# A nanobody against the helical face of NapD

A glycine sits in the middle of an exposed helix on NapD, a chaperone from Pseudomonadota. Having no side chain, it leaves a shallow dip in the surface, bordered by small or aliphatic residues and then by charged ones. A nanobody (VHH) was modelled against this site.

NapD sequence: MSRYNVCGVLVHARGEKAAGVAELLREMPGTEVHSVTDDGRLVVTVEDTEEQLAIDTISKLADVAGVISTSLVYHEFDDGESGENDESTGAVTAH

Starting nanobody: DVQLQASGGGSVQAGGSLRLSCVASQNVFSDYLTGWYRQVPGSQRERVALIFDDKINYAGSVEGRFTISRDNAKNSIYLQMNNLKPEDSAVYYCRALTGNDYWGQGTQVTVSS

A model of the two together, with the target as the first chain:
């Protein structure tokens, strides 16, 4: 079992720029955009890749064109050795 | 509805230059992600150059050789391609991503060695 991190991030952009921000975020390593609202909130997950750790990718999110702010809303860690899970109380994904 | 019209492609020798143009039927280039992508047969479309939020982003393979620009008065974006190489041969597409995803019809660039 490979060790990896998965983080949920709330990204805020202006509403009219949200689609463009989402496109740029999807090009980043291990990054998926799960929802985009009309008022510019983006629900994003970032995970480790072979090339780049999730923490390094997250540190760069605020520098992406059109991003106003980012908030880490949860972190799921699977070290494969101990089995202990960290839980976030943030609401990152909704159905 | 928005229409994008791409032009300026053609055939050139390696080392040559071309300038691509894309005109939009509406003002979509000033506030939205816009730019140029390219595609060779059998591959996925790849980013070449984008303008968004007053920042410009180039693919590493074209940086220093290609320059994107925008003329808001003409609802147009351009791609100046210098020092062209055979690997730059592709169909080039302009794009504007507003809330809808608009693409030009494509213009063929062919660079012979």
């Amino acid at each position: 079992m490979s060790r990896y991190n998965v983080c949920g991030v709330l990204v805020h952009a202006r509403g009219e720029k949200a689609a463009g921000v989402a496109e740029l975020l999807r090009e980043m390593p291990g990054t998926e955009v799960h929802s985009v609202t009309d008022d510019g909130r983006l629900v994003v997950t970032v995970e480790d890749t072979e090339e780049q750790l999730a923490i390094d990718t997250i540190s760069k999110l605020a520098d992406v064109a059109g991003v106003i702010s980012t908030s880490l809303v949860y972190h799921e860690f699977d070290d494969g050795e101990s089995g202990e899970n960290d839980e976030s109380t943030g609401a990152v994904t909704a159905h | 509805d928005v229409q994008l019209q791409a032009s300026g492609g053609g055939s050139v020798q390696a080392g040559g230059s071309l300038r691509l143009s894309c005109v939009a039927s509406q003002n979509v280039f000033s506030d939205y992600l816009t730019g140029w992508y390219r595609q060779v047969p059998g591959s996925q479309r790849e980013r070449v150059a984008l303008i968004f939020d007053d920042k410009i982003n180039y693919a590493g393979s074209v940086e220093g050789r290609f320059t994107i620009s925008r003329d808001n008065a003409k609802n147009s974006i351009y791609l100046q391609m210098n020092n062209l190489k055979p690997e730059d041969s592709a169909v080039y597409y302009c794009r504007a991503l507003t809330g809808n995803d608009y693409w030009g019809q494509g213009t063929q660039v062919t660079v012979s060695s």

All structures and effects here were computed, not measured, with each effect drawn from a comparison of predicted interfaces. Every variant was built on, and judged against, the best design up to that point, called the parent sequence. Numbering runs sequentially along each chain and follows no antibody scheme.

## The helix face and its rim

The first variant carried p.Leu33Phe. In the starting design, Leu33 of CDR1 rested on that glycine, NapD's Gly20, and on the neighbouring Glu23 and Leu24. The replacement was predicted to be harmful, and the nanobody could no longer be placed with confidence. Its Phe52 already covered Gly20 and Leu24, so a second ring may have crowded the spot.

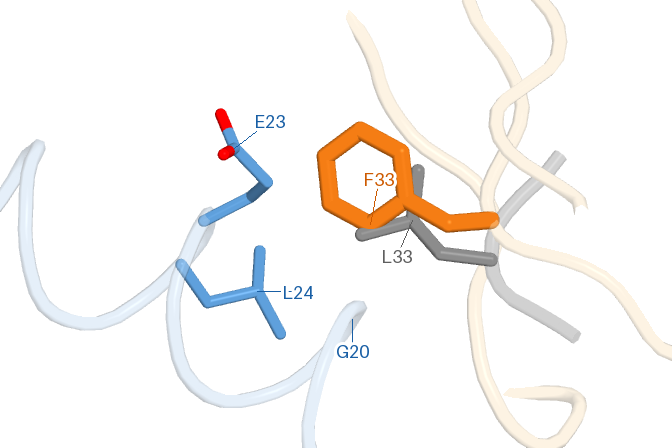
The p.Leu33Phe replacement beside NapD's Gly20, Glu23 and Leu24, with the old side chain in gray, the new one in orange and target residues in blue. Throughout, dashed lines are the polar contacts of just the one model drawn; a bond that most other predictions lack is treated as absent in the text.

In CDR3, p.Arg95Tyr replaced an arginine that lay against the target's Glu23 and formed a salt bridge with it. This was predicted to be harmful, leaving no reliable binding mode. Tyrosine can donate a hydrogen bond but has no positive charge, which probably made it a poorer partner for the carboxylate.

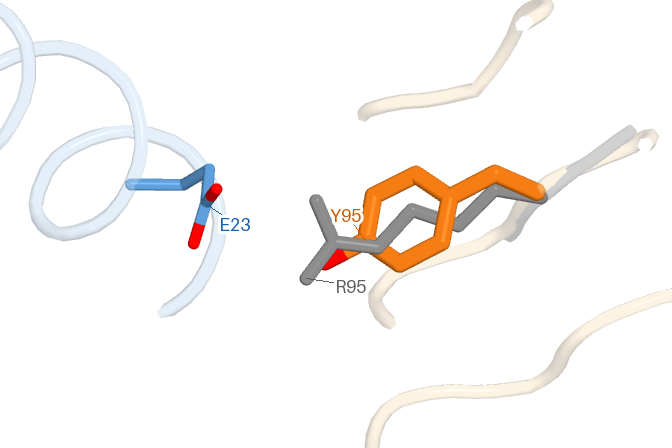
The p.Arg95Tyr variant overlaid on the parent's pose, with NapD's Glu23.

One variant combined p.Leu33Phe, p.Phe52Thr and p.Gly99His. Leu33 touched the helix as before, Phe52 of CDR2 spanned NapD's Lys17, Gly20, Val21, Leu24 and Ala65, and Gly99 of CDR3 had no stable contact. Together they were predicted to be harmful. No dependable complex emerged, and the loss could not be assigned to any one replacement.

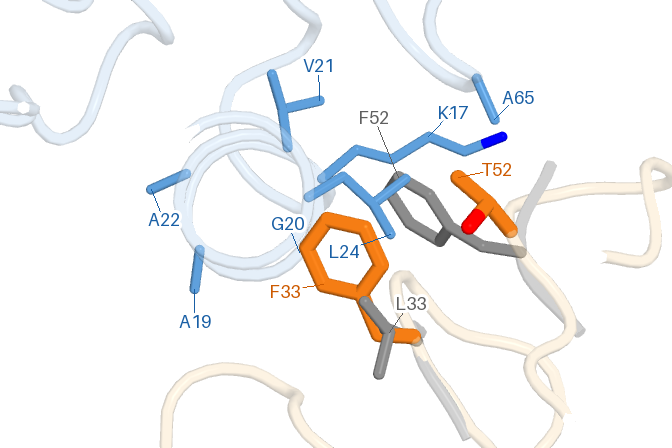
The p.Leu33Phe and p.Phe52Thr replacements overlaid on the parent's pose, near NapD's Lys17, Gly20, Val21, Leu24 and Ala65.

Asp53 in CDR2, changed by p.Asp53His, formed a salt bridge with the target's Lys17, touched Ala65 and Gly66, and hydrogen-bonded to the Gly66 backbone. The prediction was that histidine would be harmful, and the placement became uncertain. Removing the negative charge opposite a lysine was the likely cause.

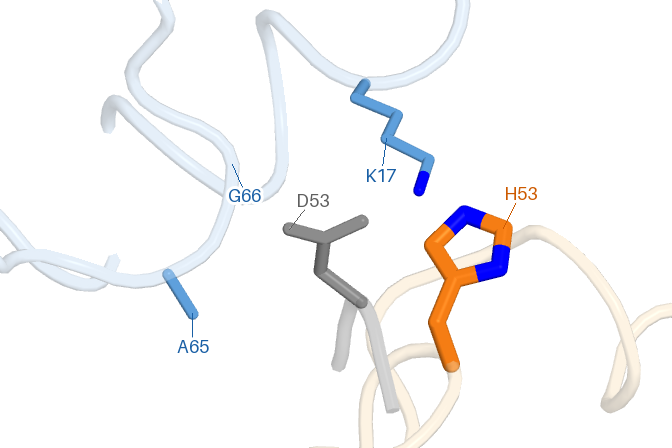
The p.Asp53His variant overlaid on the parent's pose, with NapD's Lys17, Ala65 and Gly66.

## CDR1 and CDR2 around the glycine

Another variant joined p.Leu33Phe and p.Phe52Thr with p.Ile56Ala. Leu33 and Phe52 shared the patch around NapD's Gly20 and Leu24, while Ile56 of CDR2 made no lasting contact. The combination was predicted to be helpful and became the parent sequence.

The nanobody shifted on the target. Phe33 now covered NapD's Lys17, Gly20, Val21, Leu24, Ala65 and Gly66, while Thr52 hydrogen-bonded to Lys17 and touched Ala65, which Ala56 only grazed. The nanobody's Tyr37 gained a hydrogen bond to Glu23, and its Arg47 and Leu50 reached Leu24, although Asp53 lost its bond to the Gly66 backbone. Shrinking residue 52 plausibly let the ring at 33 take over the dip. Yet the same pair had fared badly alongside p.Gly99His, so the third replacement mattered in a way the contacts did not explain.

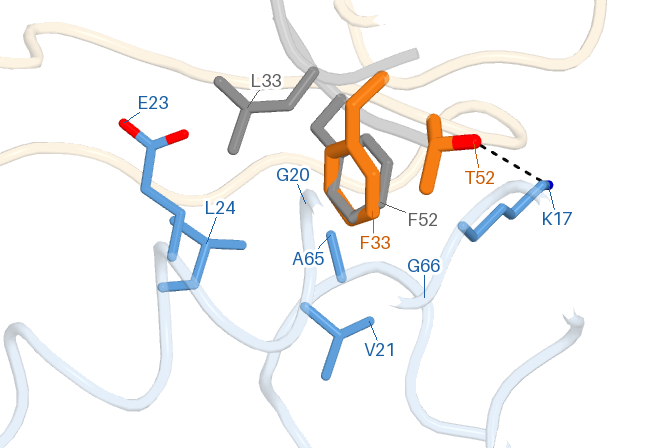
The p.Leu33Phe and p.Phe52Thr replacements among NapD's Lys17, Gly20, Val21, Glu23, Leu24, Ala65 and Gly66.

CDR2 then received p.Leu50Tyr, p.Thr52Ile and p.Lys55Val together. Leu50 met the target's Leu24, Thr52 touched Lys17 and Ala65 and hydrogen-bonded to the former, and Lys55 lay along Asp63 and Ala65. The set was predicted to be very harmful, with no trustworthy model of the complex. The loss of the threonine hydroxyl or the added bulk at position 50 could have contributed, but the effects were not separable.

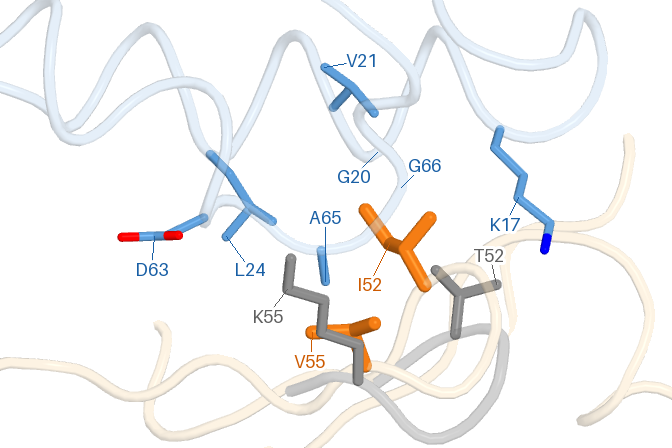
The p.Thr52Ile and p.Lys55Val replacements overlaid on the parent's pose, near NapD's Lys17, Leu24, Asp63, Ala65 and Gly66.

With p.Thr34Ser, a methyl group was removed from a CDR1 residue that had no steady contact with NapD. This was predicted to be helpful, and the serine was carried forward. Ser34 made no regular contact either, but the nanobody's Asp31 now met the target's Glu16 and hydrogen-bonded through its backbone to Lys17. In CDR2, Lys55 lost touch with NapD's Asp63, and Asn57 lost a hydrogen bond to the Ala65 backbone. The effect was presumably indirect, perhaps a small resettling of CDR1.

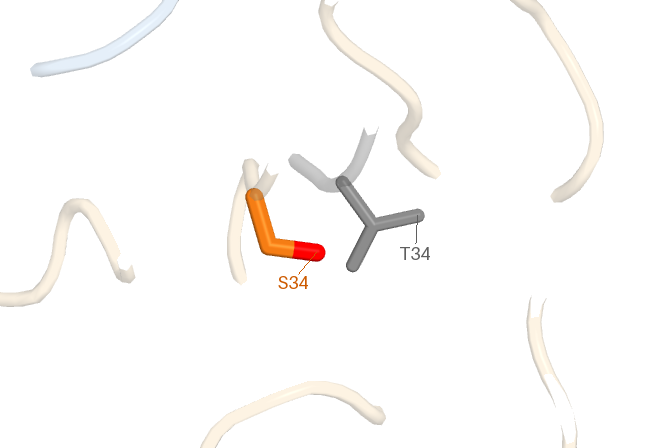
The p.Thr34Ser replacement, with no target residue close enough to be drawn.

In this parent sequence Asp53 still held its salt bridge to NapD's Lys17, and p.Asp53Pro put proline in its place. It was predicted to be severely harmful, and no clear binding mode remained. Like histidine, proline lacks the negative charge, and its rigid backbone may also have distorted the loop.

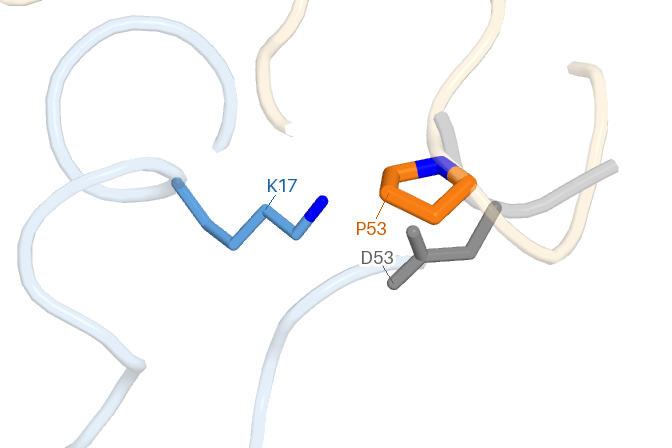
The p.Asp53Pro variant overlaid on the parent's pose, with NapD's Lys17.

## CDR3 and the hydrophobic centre

The replacement p.Gly99His was next made alone, at a CDR3 position that still had no stable contact with the target. On this background it was predicted to be helpful, and it joined the parent sequence. His99 just brushed NapD's Gly15 and Asp38. A polar ring may suit that partly acidic edge, though such faint contacts explained little.

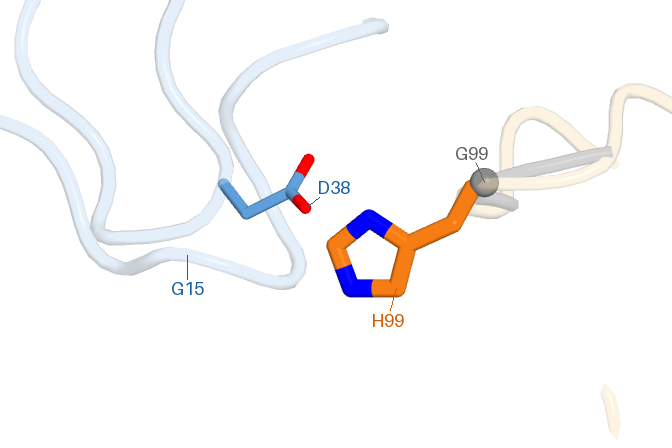
The p.Gly99His replacement near NapD's Gly15 and Asp38.

Phe33, which lay across the target's Lys17, Gly20, Val21, Leu24 and Ala65, was changed by p.Phe33Asn. Asparagine was predicted to be highly harmful, and the complex could not be modelled reliably. A small polar amide probably covered too little of this largely nonpolar patch and found few hydrogen-bond partners there.

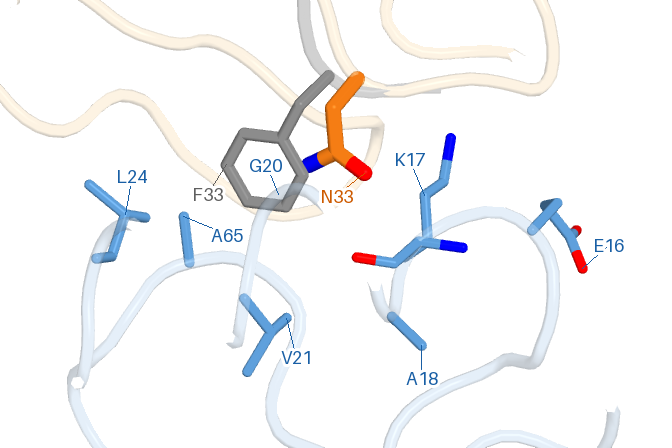
The p.Phe33Asn replacement near NapD's Lys17, Gly20, Val21, Leu24 and Ala65.

In p.Leu50Ile, the CDR2 leucine that touched NapD's Leu24 was exchanged for its isomer. The change was predicted to be very harmful. Ile50 still met Leu24, but the contacts around it were redistributed. The nanobody's Lys55 and Asn57 gained hydrogen bonds to the backbone of the target's Ala62 and Ala65, respectively, and Asn57 also touched Val64. Meanwhile, the nanobody's Asp31 left Glu16, and its Tyr37 and Leu97 both lost hold of Glu23. Branching closer to the backbone may have tipped the nanobody toward the target's loop at the expense of the helix.

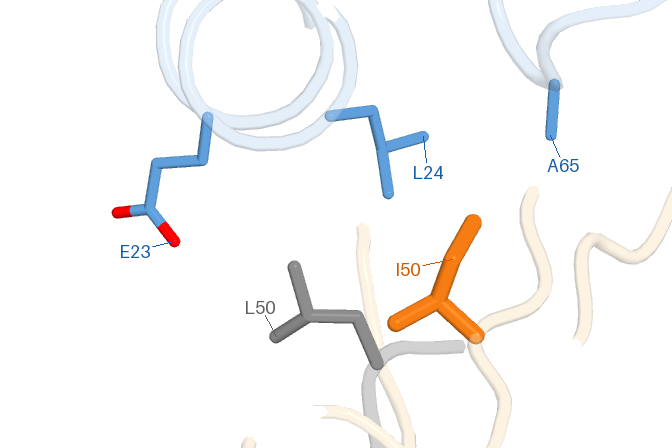
The p.Leu50Ile replacement with NapD's Glu23, Leu24 and Ala65.

Leu97 of CDR3 lay along the target's Ala19, Gly20 and Glu23, and p.Leu97Val shortened it by one carbon. The shorter side chain was predicted to be harmful. Val97 kept only Ala19, while the nanobody's Thr52 picked up a contact with Ala65. Valine seemed to lack the reach to span a turn of the helix.

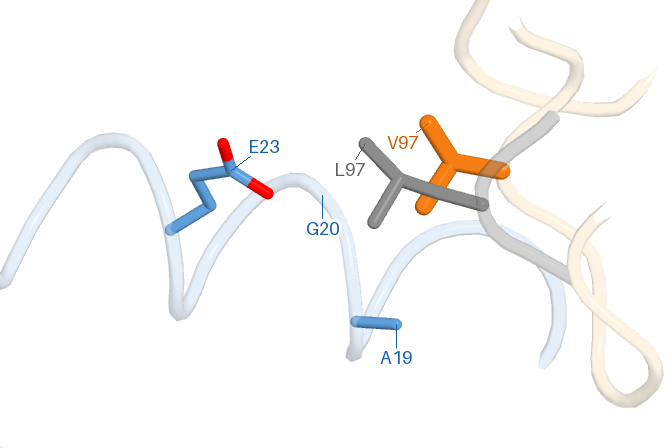
The p.Leu97Val replacement beside NapD's Ala19, Gly20 and Glu23.

## The CDR2 flank and the helix contacts

At the side of the interface, p.Lys55Trp replaced a CDR2 lysine that leaned on NapD's Ala65. The prediction marked it as strongly harmful, and the nanobody found no convincing position. The large, rigid indole may have been hard to accommodate against the target's loop.

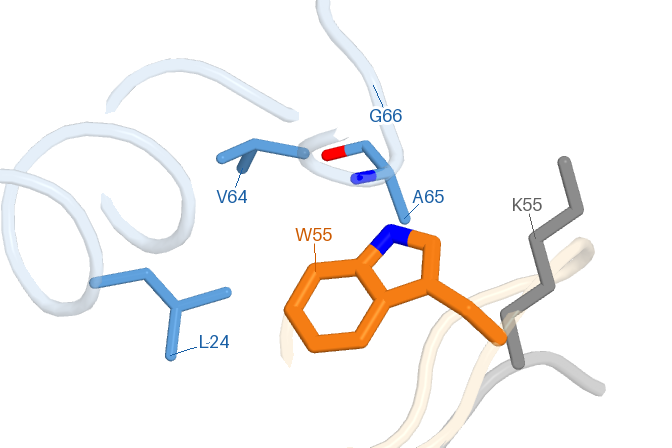
The p.Lys55Trp variant overlaid on the parent's pose, with NapD's Leu24, Val64, Ala65 and Gly66.

The replacement p.Thr52Trp acted on the threonine that hydrogen-bonded to the target's Lys17. This too was predicted to be very harmful, with the binding mode left unresolved. Tryptophan removed the hydroxyl and probably competed for space with the nanobody's Phe33, echoing the earlier variant that had rings at both positions.

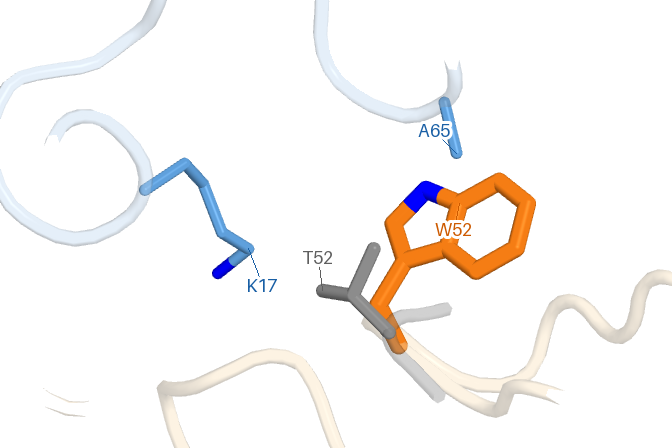
The p.Thr52Trp replacement near NapD's Lys17 and Ala65.

All three CDRs were altered at once by p.Tyr32Asn, p.Leu50Lys and p.Leu97Phe. Tyr32 had rested on NapD's Glu16, Leu50 on Leu24, and Leu97 on Ala19, Gly20 and Glu23. Their joint effect was predicted to be severely harmful, and no reliable complex was obtained. A charge facing Leu24 was one plausible problem, but losing the ring at 32 or adding one at 97 could also have mattered.

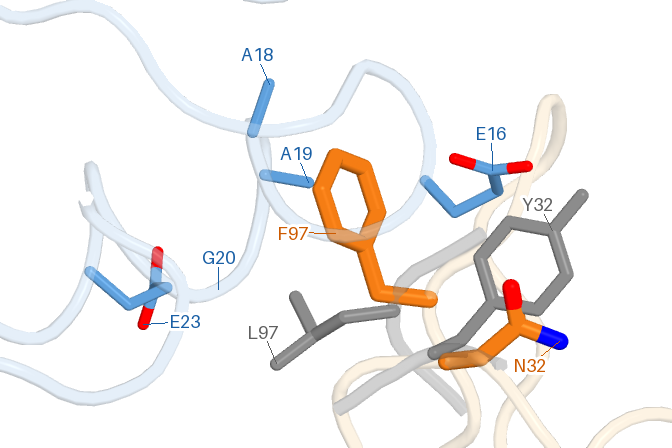
The p.Leu97Phe and p.Tyr32Asn replacements overlaid on the parent's pose, near NapD's Glu16, Ala19, Gly20 and Glu23.

With p.Phe33Lys, lysine took the place of the ring covering the target's Gly20 and the surrounding Lys17, Val21, Leu24 and Ala65. It was predicted to be highly harmful, and the placement was again uncertain. As with asparagine, a polar group probably suited this patch poorly, and here it also brought a positive charge close to NapD's Lys17.

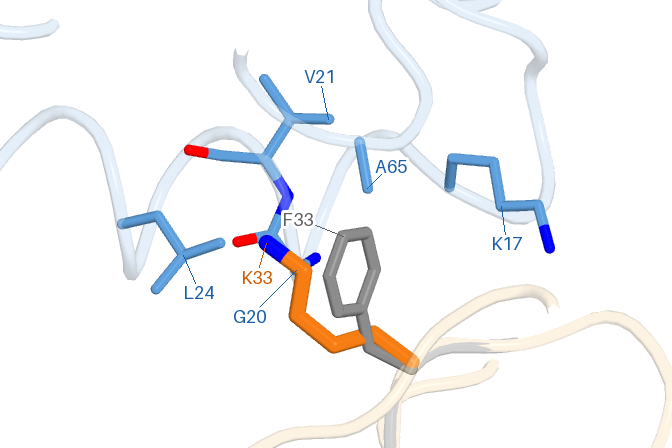
The p.Phe33Lys variant overlaid on the parent's pose, with NapD's Lys17, Gly20, Val21, Leu24 and Ala65.

## Contacts at either side of the site

The nanobody's His99, in light contact with the target's Gly15 and Asp38, was changed by p.His99Leu. Leucine was predicted to be harmful. It still grazed Gly15 but no longer reached Asp38. Since histidine had outdone both glycine and leucine, its polarity may have mattered more than simply having a side chain, though the contacts were too slight to settle this.

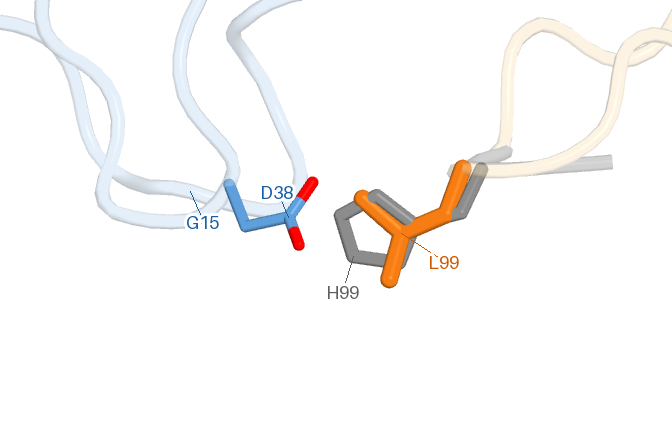
The p.His99Leu replacement near NapD's Gly15 and Asp38.

Back in CDR2, p.Lys55His exchanged the lysine beside NapD's Ala65 for histidine. This replacement was predicted to be helpful and was kept. His55 retained the Ala65 contact, and the nanobody's Asp53 gained a salt bridge with the target's Arg14. The compact, mostly neutral ring may have fitted where tryptophan could not, while removing a nearby positive charge may have freed Asp53 to engage the arginine.

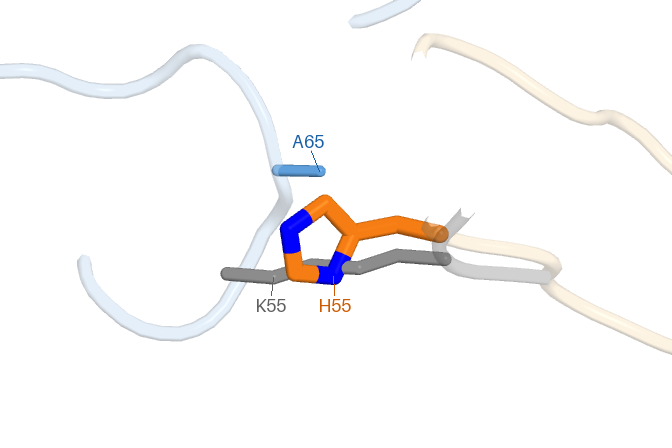
The p.Lys55His replacement beside NapD's Ala65.

The replacement p.Leu97Gly removed the CDR3 side chain that lay on the target's Ala19, Gly20 and Glu23. It was predicted to be very harmful, and no dependable binding mode was found. Valine had cost some of this contact and glycine offered no side chain at all, suggesting that coverage of the helix mattered here. Added loop flexibility may have compounded the loss.

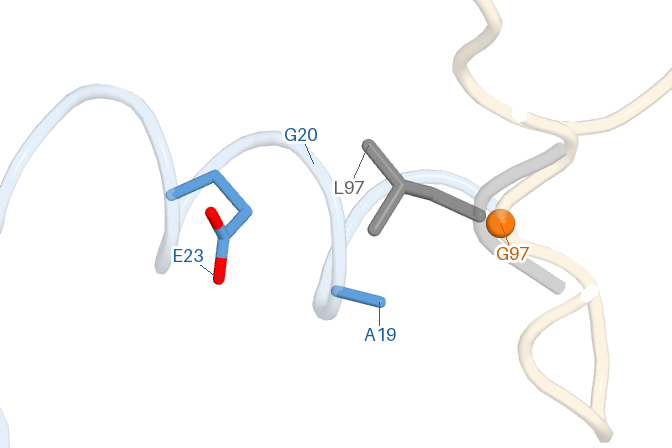
The p.Leu97Gly variant overlaid on the parent's pose, with NapD's Ala19, Gly20 and Glu23.

## What NapD wants from a binder

The best design carried p.Leu33Phe, p.Thr34Ser, p.Phe52Thr, p.Lys55His, p.Ile56Ala and p.Gly99His. It was predicted to be far better than the starting nanobody, although its modelled interface was only moderately confident.

Final nanobody: DVQLQASGGGSVQAGGSLRLSCVASQNVFSDYFSGWYRQVPGSQRERVALITDDHANYAGSVEGRFTISRDNAKNSIYLQMNNLKPEDSAVYYCRALTHNDYWGQGTQVTVSS

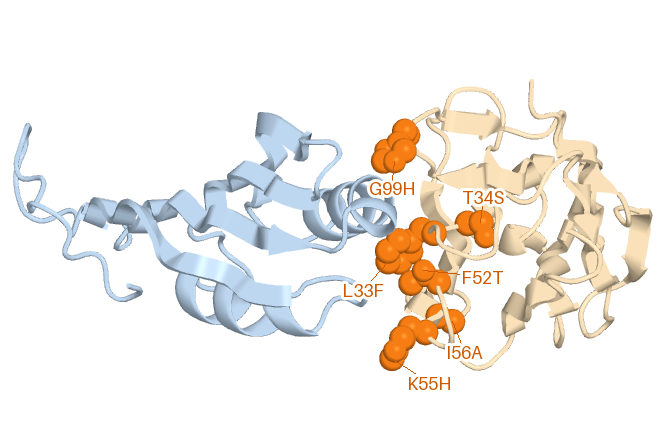
The final complex, with NapD in pale blue, the nanobody in pale orange and the side chains that differ from the start as orange spheres.

At the centre, the predictions favored a single aromatic ring over NapD's Gly20, Val21, Leu24 and Ala65. The nanobody's Phe33 supplied it, with a small Thr52 alongside to hydrogen-bond to the target's Lys17. Leucine was favored on both sides: at nanobody position 50 against Leu24, and at 97 along Ala19, Gly20 and Glu23.

Around the rim, the predictions favored complementary charges. The nanobody's Asp53 paired with Arg14 and Lys17, its Arg95 with Glu23, and its framework Arg47 with Glu27, although that last pair was never tested by replacement. Tyr37 in the framework added a hydrogen bond to Glu23, and Asp31 and Tyr32 of CDR1 covered Glu16. Histidine was preferred at the nanobody's peripheral positions 55 and 99, and serine at 34, probably in part through indirect effects.

The predictions argued against a polar or charged residue at nanobody position 33, large rings at both 33 and 52, isoleucine at 50, tryptophan at 55, a shorter side chain at 97, and loss of the charge at 53 or 95.